# Exploring a minibinder for FliS

The target is the flagellar secretion chaperone FliS.

Target sequence: MNAMRALSQYQKVDSHAQTSEATPHRLVQMLMQGSLDRMAQAKGALSRGQVAQKGEMLGKAVAIIGGLRQGLDPSKTANEKSVKDLDDLYAYMSGRLTEANIKNDPQLIDEVARLMITVKSGWDAIANHDSALPA

Starting binder sequence: SELEQTRKDKDKLQKAYKKVKDSGGKDPKALEEFAKQAEKIIERNKDKADPEYIEMGRKQLEAFKKAKDKKSVNVGYTAQFLILILLLLPDDPN

Modelled complex:
């Protein structure tokens, strides 16, 4: 529940012109899923001994998380505990993926993937409130 | 080569974003340069990248241009736009 309140900041803060026509809820969904896809690809590459490909996939996952952090309102990151907690969670996830990359440790990739699944589940629940299924 | 073009596209886009970030989204030349580089990447990859990502890229580009005209560009949203555009690029085999 606290994660869902922090996640709503992407929508409510984002009512400015740059976001009102671009369906920013879906963009954030696509970034979250993209990071999960890269984590899965990194695990697959690691299991096959493809260390360079694993590093590239983890690097992309970390970059995506960086983009998610940049979408948070900086004034709210400093002043609202729930938004600060979400930003801290993203920072933790980035650090764990960097550690997984250094150590070739798939358990750390799994840990971050589970955290992102939880965050995305909360984000998706907000979308269900705001939209009807298209088909 | 296509690989060299991808590396150039990535470099130019990231350099343009850095100027947008460093100016807090307030330098019109930086904003125009970023929009141009993003548009080039979208068009160059429109037949190779996932169509949903291309469509979102076009929507984000239009929103960015409107924000630029209204002097209301948000650097954080632009960072998300940057990441989306970078995801359109082919994987670097190196």
């Amino acid at each position: 529940m606290n994660a869902m309140r922090a996640l709503s900041q992407y929508q409510k803060v984002d009512s400015h012109a740059q976001t009102s026509e671009a369906t920013p809820h879906r963009l954030v969904q696509m970034l979250m899923q993209g990071s999960l896809d890269r984590m899965a690809q990194a695990k697959g590459a690691l299991s096959r001994g493809q260390v360079a490909q694993k590093g590239e996939m983890l690097g992309k996952a970390v970059a995506i998380i960086g983009g998610l952090r940049q979408g948070l309102d900086p004034s709210k990151t400093a002043n609202e505990k729930s938004v600060k907690d979400l930003d801290d969670l993203y920072a933790y996830m980035s650090g764990r993926l960097t550690e997984a990359n250094i150590k070739n440790d798939p358990q750390l990739i799994d840990e971050v993937a589970r955290l992102m699944i939880t965050v995305k589940s909360g984000w998706d629940a907000i979308a269900n409130h705001d939209s009807a299924l298209p088909a | 080569s296509e690989l060299e073009q991808t590396r150039k596209d990535k470099d130019k886009l990231q350099k343009a974003y850095k100027k947008v970030k460093d100016s807090g989204g307030k330098d019109p030349k930086a904003l125009e340069e970023f929009a141009k580089q993003a548009e080039k990447i979208i068009e160059r990859n429109k037949d190779k990248a996932d169509p949903e990502y291309i469509e979102m890229g076009r929507k984000q580009l239009e929103a960015f241009k409107k924000a630029k005209d209204k002097k209301s560009v948000n650097v954080g949203y632009t960072a998300q736009f940057l990441i989306l555009i970078l995801l359109l690029l082919p994987d670097d085999p190196n």

Every structure here is predicted, and every binding outcome is computed from those structures rather than measured.

## M56->E and Y77->W

True or false: M56->E with Y77->W costs the binder some binding.

Prediction: True, a great deal is lost.

In the starting design, binder M56 rests on target R26, L27 and M30, and binder Y77 on target D14 and Q18. The variant has no reliable placement. A charge against leucine and methionine may be costly, but the replacements are not tested separately here.

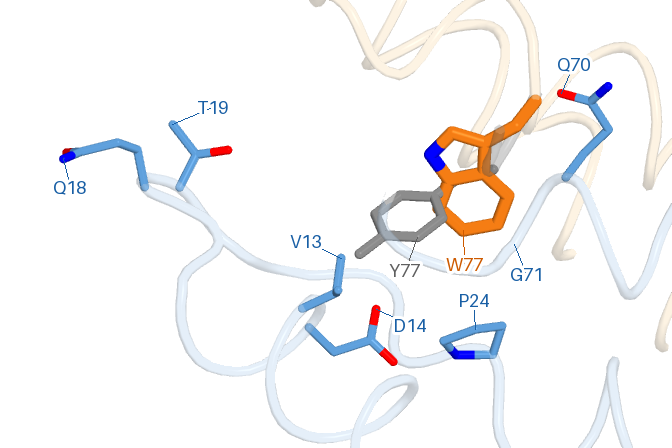
Y77->W, with the old side chain gray, the new one orange, and target residues including D14 and Q18 blue. Dashes in these pictures mark polar contacts in a single prediction; some don't hold up in repeat predictions, and the text doesn't count them.

## M56->H and L87->I

Does M56->H with L87->I make the association less stable?

Prediction: Yes, far less stable.

Binder M56 covers target R26, L27 and M30, while binder L87 meets target I64. No convincing complex emerges afterward. A polar ring or a differently branched chain could each spoil the hydrophobic fit.

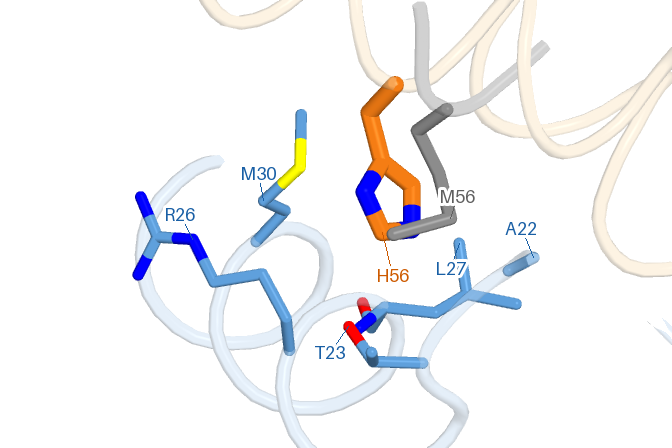
M56->H beside target R26, L27 and M30.

## Y53->S

Would a colleague be right that Y53->S binds more poorly than the running best?

Prediction: No, binding is comparable.

Binder Y53 leans on target M30, which serine only grazes. The salt bridge from binder K66 to target E21 also disappears, so neither it nor the ring seems essential. The starting design remains the running best.

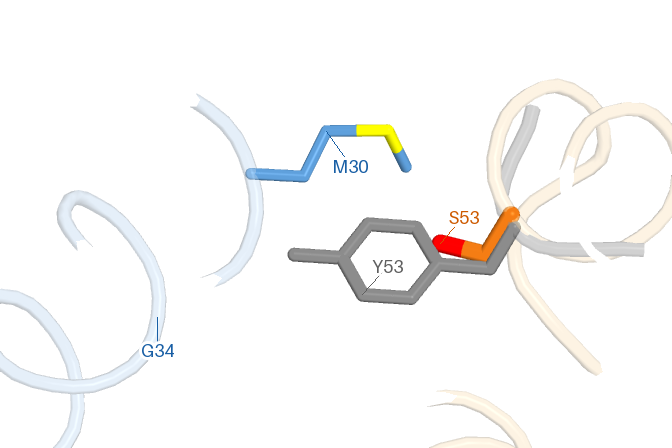
Y53->S beside target M30 and G34.

## L84->F

True or false: L84->F weakens binding.

Prediction: True, and severely.

Binder L84 sits against target L27, whereas the phenylalanine variant cannot be placed with confidence. Both side chains are hydrophobic, so the ring's size or shape is the likely problem.

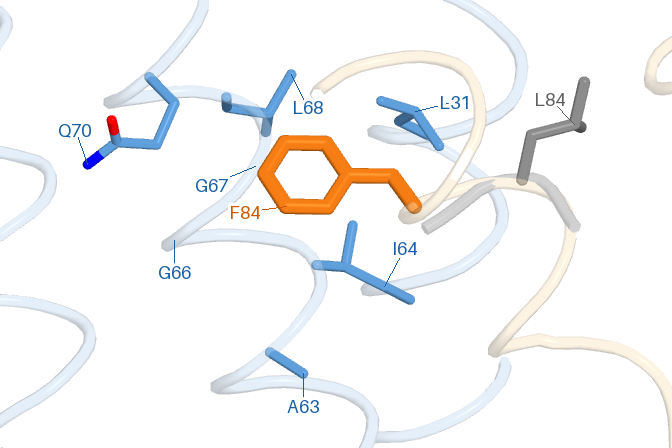
L84->F laid onto the earlier pose, near target L31, I64 and G67.

## F64->A and V73->M

Do F64->A and V73->M destabilize the association?

Prediction: Yes, it becomes less stable.

Binder position 64 has no steady target contact before or after, and position 73 loses its light touch on target Q18. Binder M56 and K66 also part from target L27 and E21, respectively. Removing the phenylalanine might disturb the binder's own packing, though either replacement could be responsible.

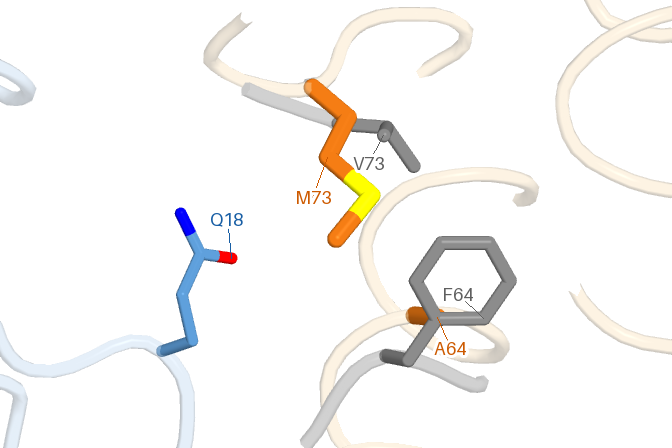
V73->M and F64->A with target Q18.

## V73->G and Y77->W

Does the variant with V73->G and Y77->W bind more poorly than the running best?

Prediction: Yes, it binds more weakly.

Binder position 73 no longer brushes target Q18, and position 77 moves from target D14 and Q18 to Q11, Q70 and G71. The binder shifts, taking its Q80 off target L31 and G71 and bringing its K10 near target K60. Lost packing and like-charge repulsion may outweigh the new contacts.

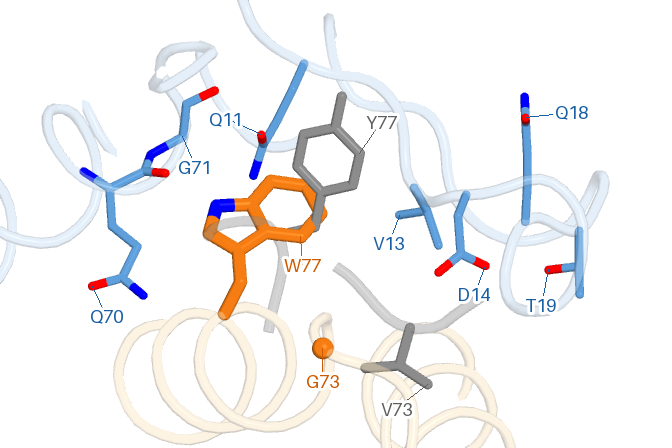
Y77->W and V73->G with target Q11, Q18, Q70 and G71.

## K66->Y and A67->G

True or false: K66->Y with A67->G sacrifices binding.

Prediction: True, the loss is large.

Binder K66 forms a salt bridge with target E21, and binder A67 touches target Q18. The variant finds no dependable pose. Tyrosine removes the charge, but Y53->S loses that bridge harmlessly, so added bulk or a helix loosened by glycine may matter more.

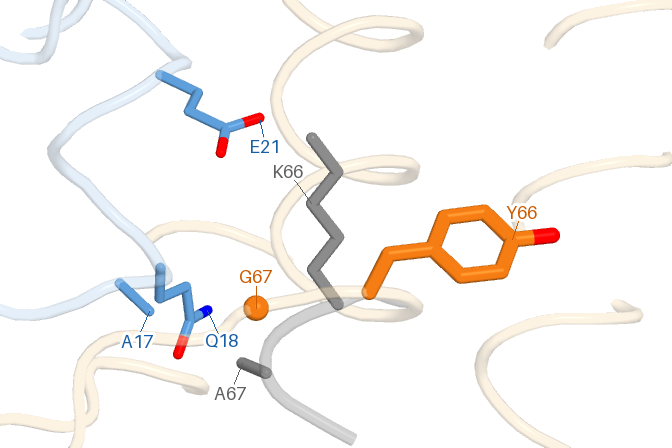
K66->Y and A67->G laid onto the earlier pose, near target Q18 and E21.

## Q80->H

Does Q80->H make the complex less stable?

Prediction: Yes, stability falls.

Binder Q80 lies against target L31 and G71. Histidine instead hydrogen-bonds to target Q70 and the G67 backbone. The pose shifts, separating binder A79 from target Q70 and binder I83 from target L31. The new bonds apparently do not repay that rearrangement.

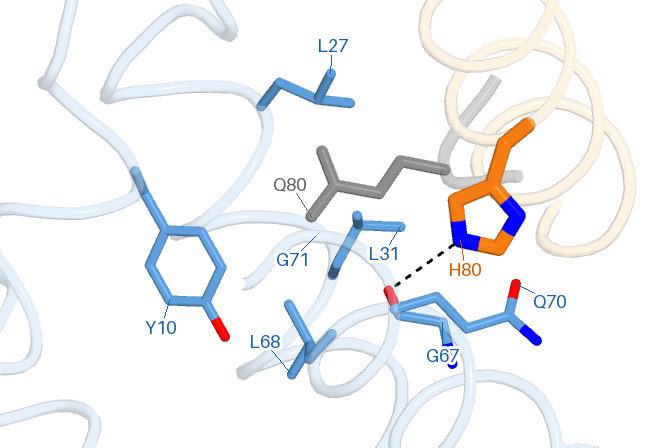
Q80->H among target L31, G67, Q70 and G71.

## A63->K and Y77->E

Is it fair to expect poorer binding from A63->K with Y77->E?

Prediction: Yes, much poorer.

Binder A63 skims target Q18 and A22, and binder Y77 rests on target D14 and Q18. The variant's placement is uncertain. Lysine may crowd the interface, or glutamate may repel target D14.

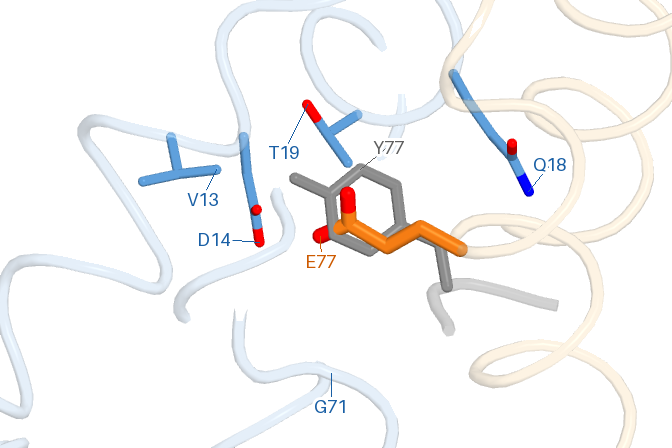
Y77->E laid onto the earlier pose, near target D14 and Q18.

## Q14->E and Y77->W

True or false: Q14->E with Y77->W costs binding.

Prediction: False, binding improves greatly.

Binder position 14 makes no steady target contact in either form. Position 77 gives up target D14 and Q18 and only grazes target L27, so the contacts do not explain the gain. Tryptophan also appears in earlier losing pairs, and neither replacement can take sole credit. Both carry forward into the new running best.

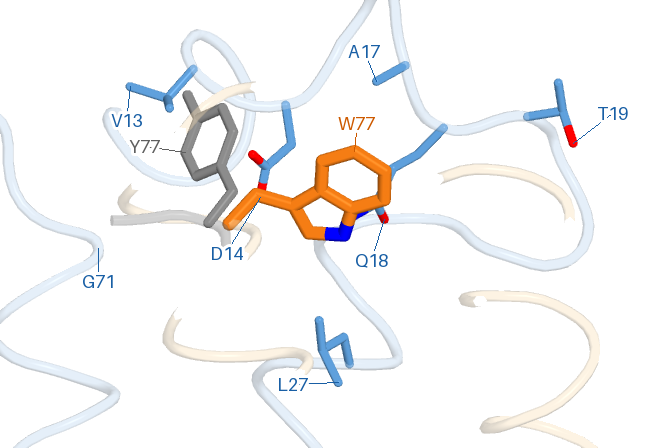
Y77->W with target D14, Q18 and L27.

## Q60->M and D91->G

Do Q60->M and D91->G make the association less stable?

Prediction: Yes, by a wide margin.

Binder Q60 meets target L27, and binder D91 forms a salt bridge with target K60, despite the like charge of target E56 nearby. The variant yields no trustworthy complex. Losing the bridge is a plausible cause, though methionine may contribute.

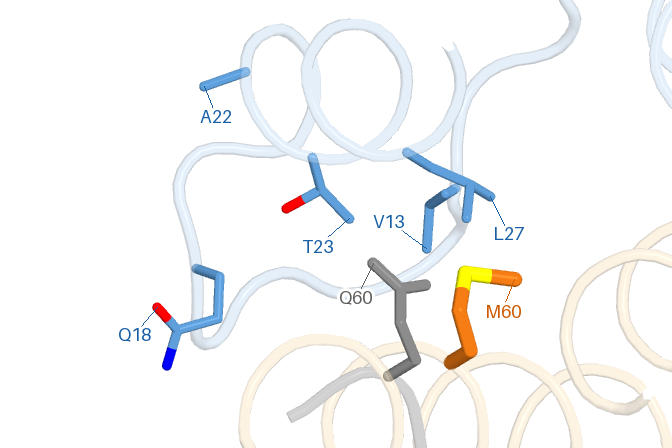
Q60->M near target A22, T23 and L27.

## M56->E

Is a colleague right to suspect that M56->E alone binds more poorly than the running best?

Prediction: Yes, far more poorly.

In the running best, binder M56 lies against target R26 and M30. With glutamate, no clear binding arrangement emerges. Although an acid could pair with the arginine, this patch seems to need methionine's nonpolar packing.

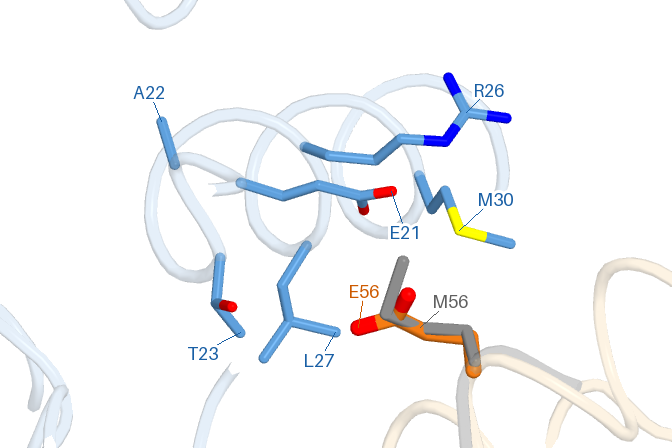
M56->E beside target R26, L27 and M30.

## I83->Q

True or false: I83->Q reduces binding.

Prediction: False, the binder gains binding.

Glutamine keeps isoleucine's contacts with target L31, A63 and I64. Elsewhere, binder L87 reaches target G34, and binder D91 gains a salt bridge with target R38. A more flexible side chain may let these neighbors settle closer. This variant becomes the running best.

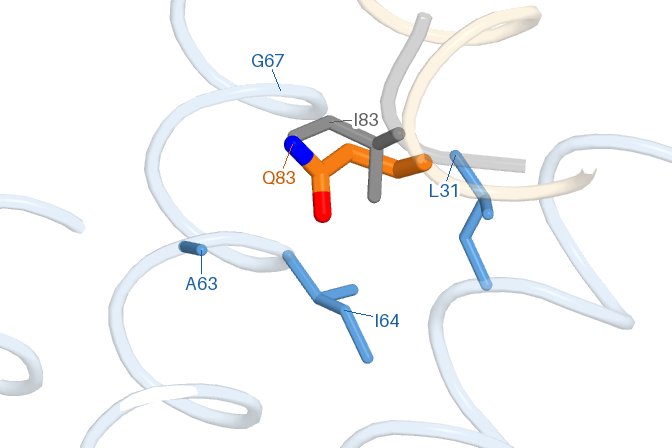
I83->Q against target L31, A63 and I64.

## M56->L and Q60->R

Does M56->L with Q60->R destabilize the complex?

Prediction: Yes, greatly.

Leucine retains methionine's contacts with target R26, L27 and M30. Arginine keeps target L27, trades P24 for A22, and hydrogen-bonds to the target's T23 backbone. These contacts offer no clear reason for the loss.

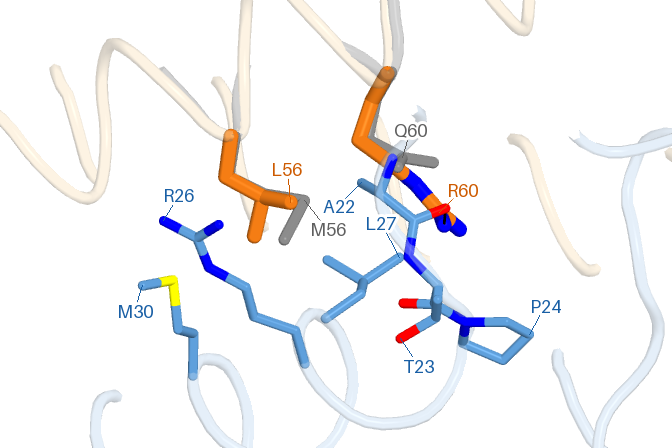
M56->L and Q60->R near target T23, L27 and M30, with the old binder laid onto the new pose.

## G76->R and A79->G

Does the variant with G76->R and A79->G bind less well than the running best?

Prediction: Yes, binding is weaker.

Binder G76 only brushes target Q70 and G71, while arginine presses against them and target D73, and hydrogen-bonds to the G71 backbone. However, binder position 79 nearly lets go of target Q70, binder Q80 loses a hydrogen bond to the target's G67 backbone, and binder L87 leaves target G34. Those losses may outweigh arginine's reach.

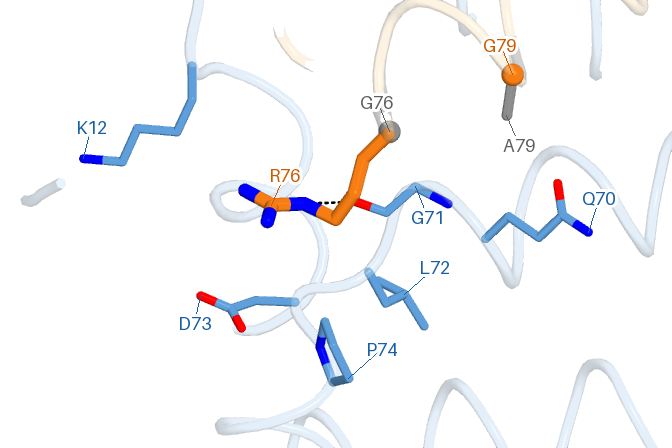
G76->R and A79->G near target Q70, G71 and D73, with the old binder laid onto the new pose.

## N74->Y and Q83->F

True or false: N74->Y with Q83->F gives up binding.

Prediction: True, much is lost.

Binder position 74 swaps a glancing contact with target A22 for equally faint ones along target G71 to P74. Phenylalanine keeps target A63 and adds G67 but abandons L31 and I64, and binder Q80 loses its bond to target G67. The ring may fit poorly, although its effect is not isolated.

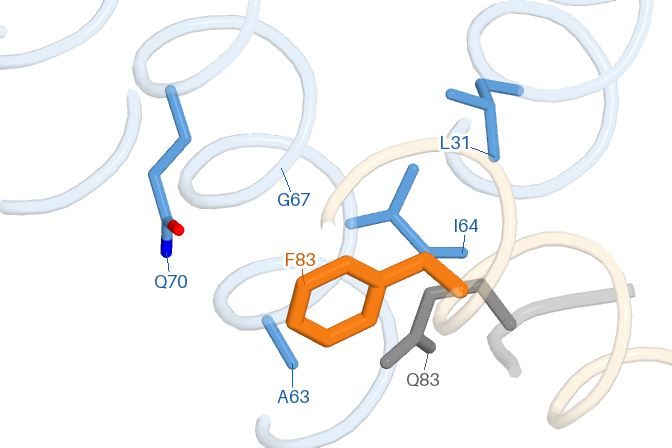
Q83->F among target L31, A63, I64 and G67.

## L84->Q and L87->H

Do L84->Q and L87->H lower the stability of the association?

Prediction: Yes, sharply.

Glutamine still meets target L27, but where binder L87 nestles against target G34 and I64, histidine merely skims G34 and R38. The pose shifts, and binder Q80 loses its bond to target G67. Polar side chains probably substitute poorly for this pair of leucines.

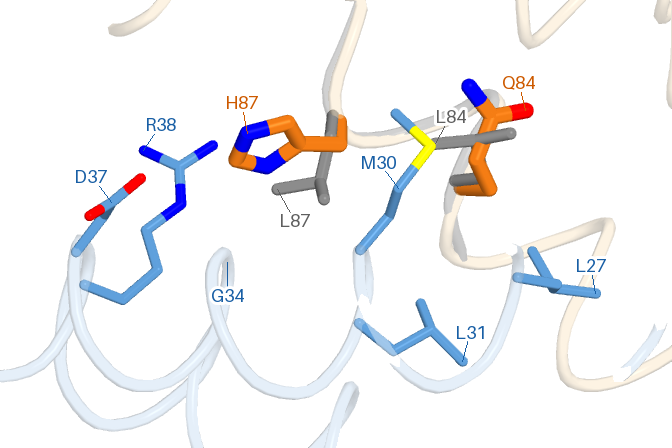
L87->H and L84->Q near target L27, G34 and R38, with the old binder laid onto the new pose.

## L87->W

Would you agree with a colleague who expects L87->W to bind more poorly than the running best?

Prediction: Yes, it binds much more poorly.

Tryptophan keeps leucine's contacts with target G34 and I64 and adds D37 and R38, yet binder Q80 loses its bond to target G67. The bulky ring may keep the helix from seating properly.

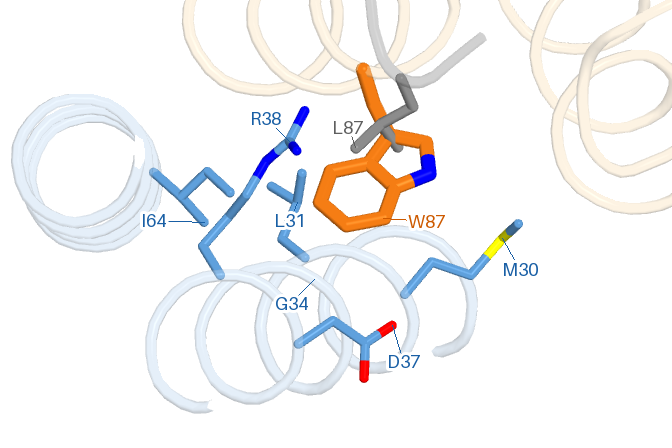
L87->W among target G34, D37, R38 and I64.

## L87->K

True or false: L87->K costs the binder some of its grip.

Prediction: True, binding drops steeply.

Binder L87 fits against target G34 and I64, but the lysine variant has no credible placement. A positive charge probably suits neither that nonpolar surface nor the nearby target R38.

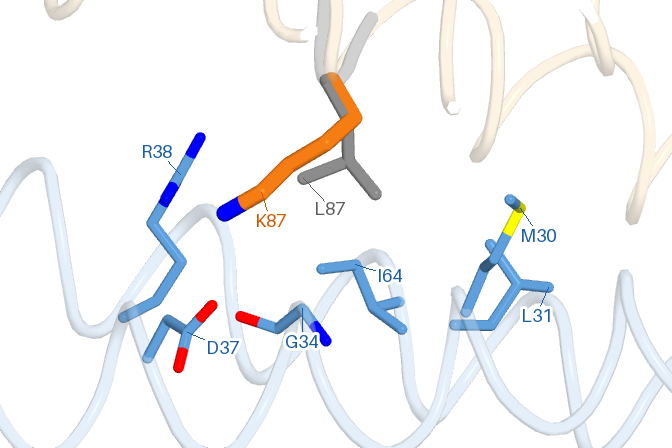
L87->K laid onto the earlier pose, near target G34, R38 and I64.

## The design with Q14->E, Y77->W and I83->Q

The best design overall carries these three replacements and is predicted to bind far better than the start, with a confidently modelled interface.

Final sequence: SELEQTRKDKDKLEKAYKKVKDSGGKDPKALEEFAKQAEKIIERNKDKADPEYIEMGRKQLEAFKKAKDKKSVNVGWTAQFLQLILLLLPDDPN

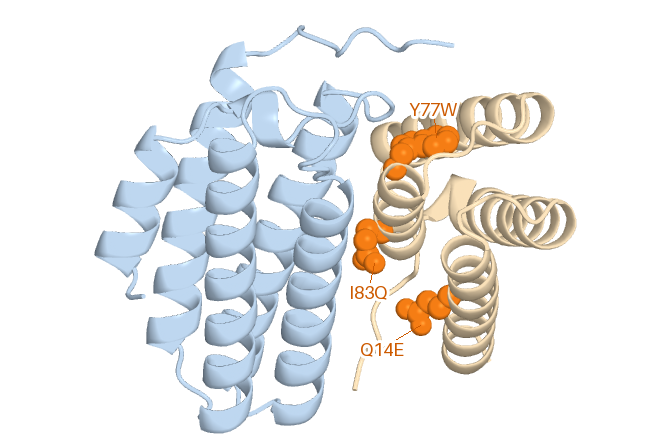
The final complex, with the target pale blue, the binder pale orange, and the side chains changed by Q14->E, Y77->W and I83->Q as orange spheres.

## What FliS wants from a binder

The predictions favor medium-sized hydrophobic side chains on the binder's third and fourth helices: M56 against target R26, L27 and M30, L84 against target L27, and L87 against target G34 and I64. Shape seems to matter, since aromatic replacements at 84 and 87 fare badly even on their own.

They also favor glutamine at binder positions 80 and 83. In the final model, binder Q80 touches target L31 and hydrogen-bonds to target T23 and the G67 backbone, while binder Q83 covers target L31, A63 and I64. Binder W77 ends up against target A22 and T23, though its benefit appears only together with binder E14.

Complementary charges flank this core, with binder E52 pairing with target R26 and binder D91 with target R38 and K60, although neither is tested alone. Binder position 53 tolerates a small serine.

The predictions argue against glutamate at binder position 56, histidine at 80, lysine at 87 and large rings at 84 or 87. Every variant that introduces glycine also loses ground, always alongside another replacement. Extra contacts alone are a poor guide: the models favor side chains that fit without unseating their neighbors.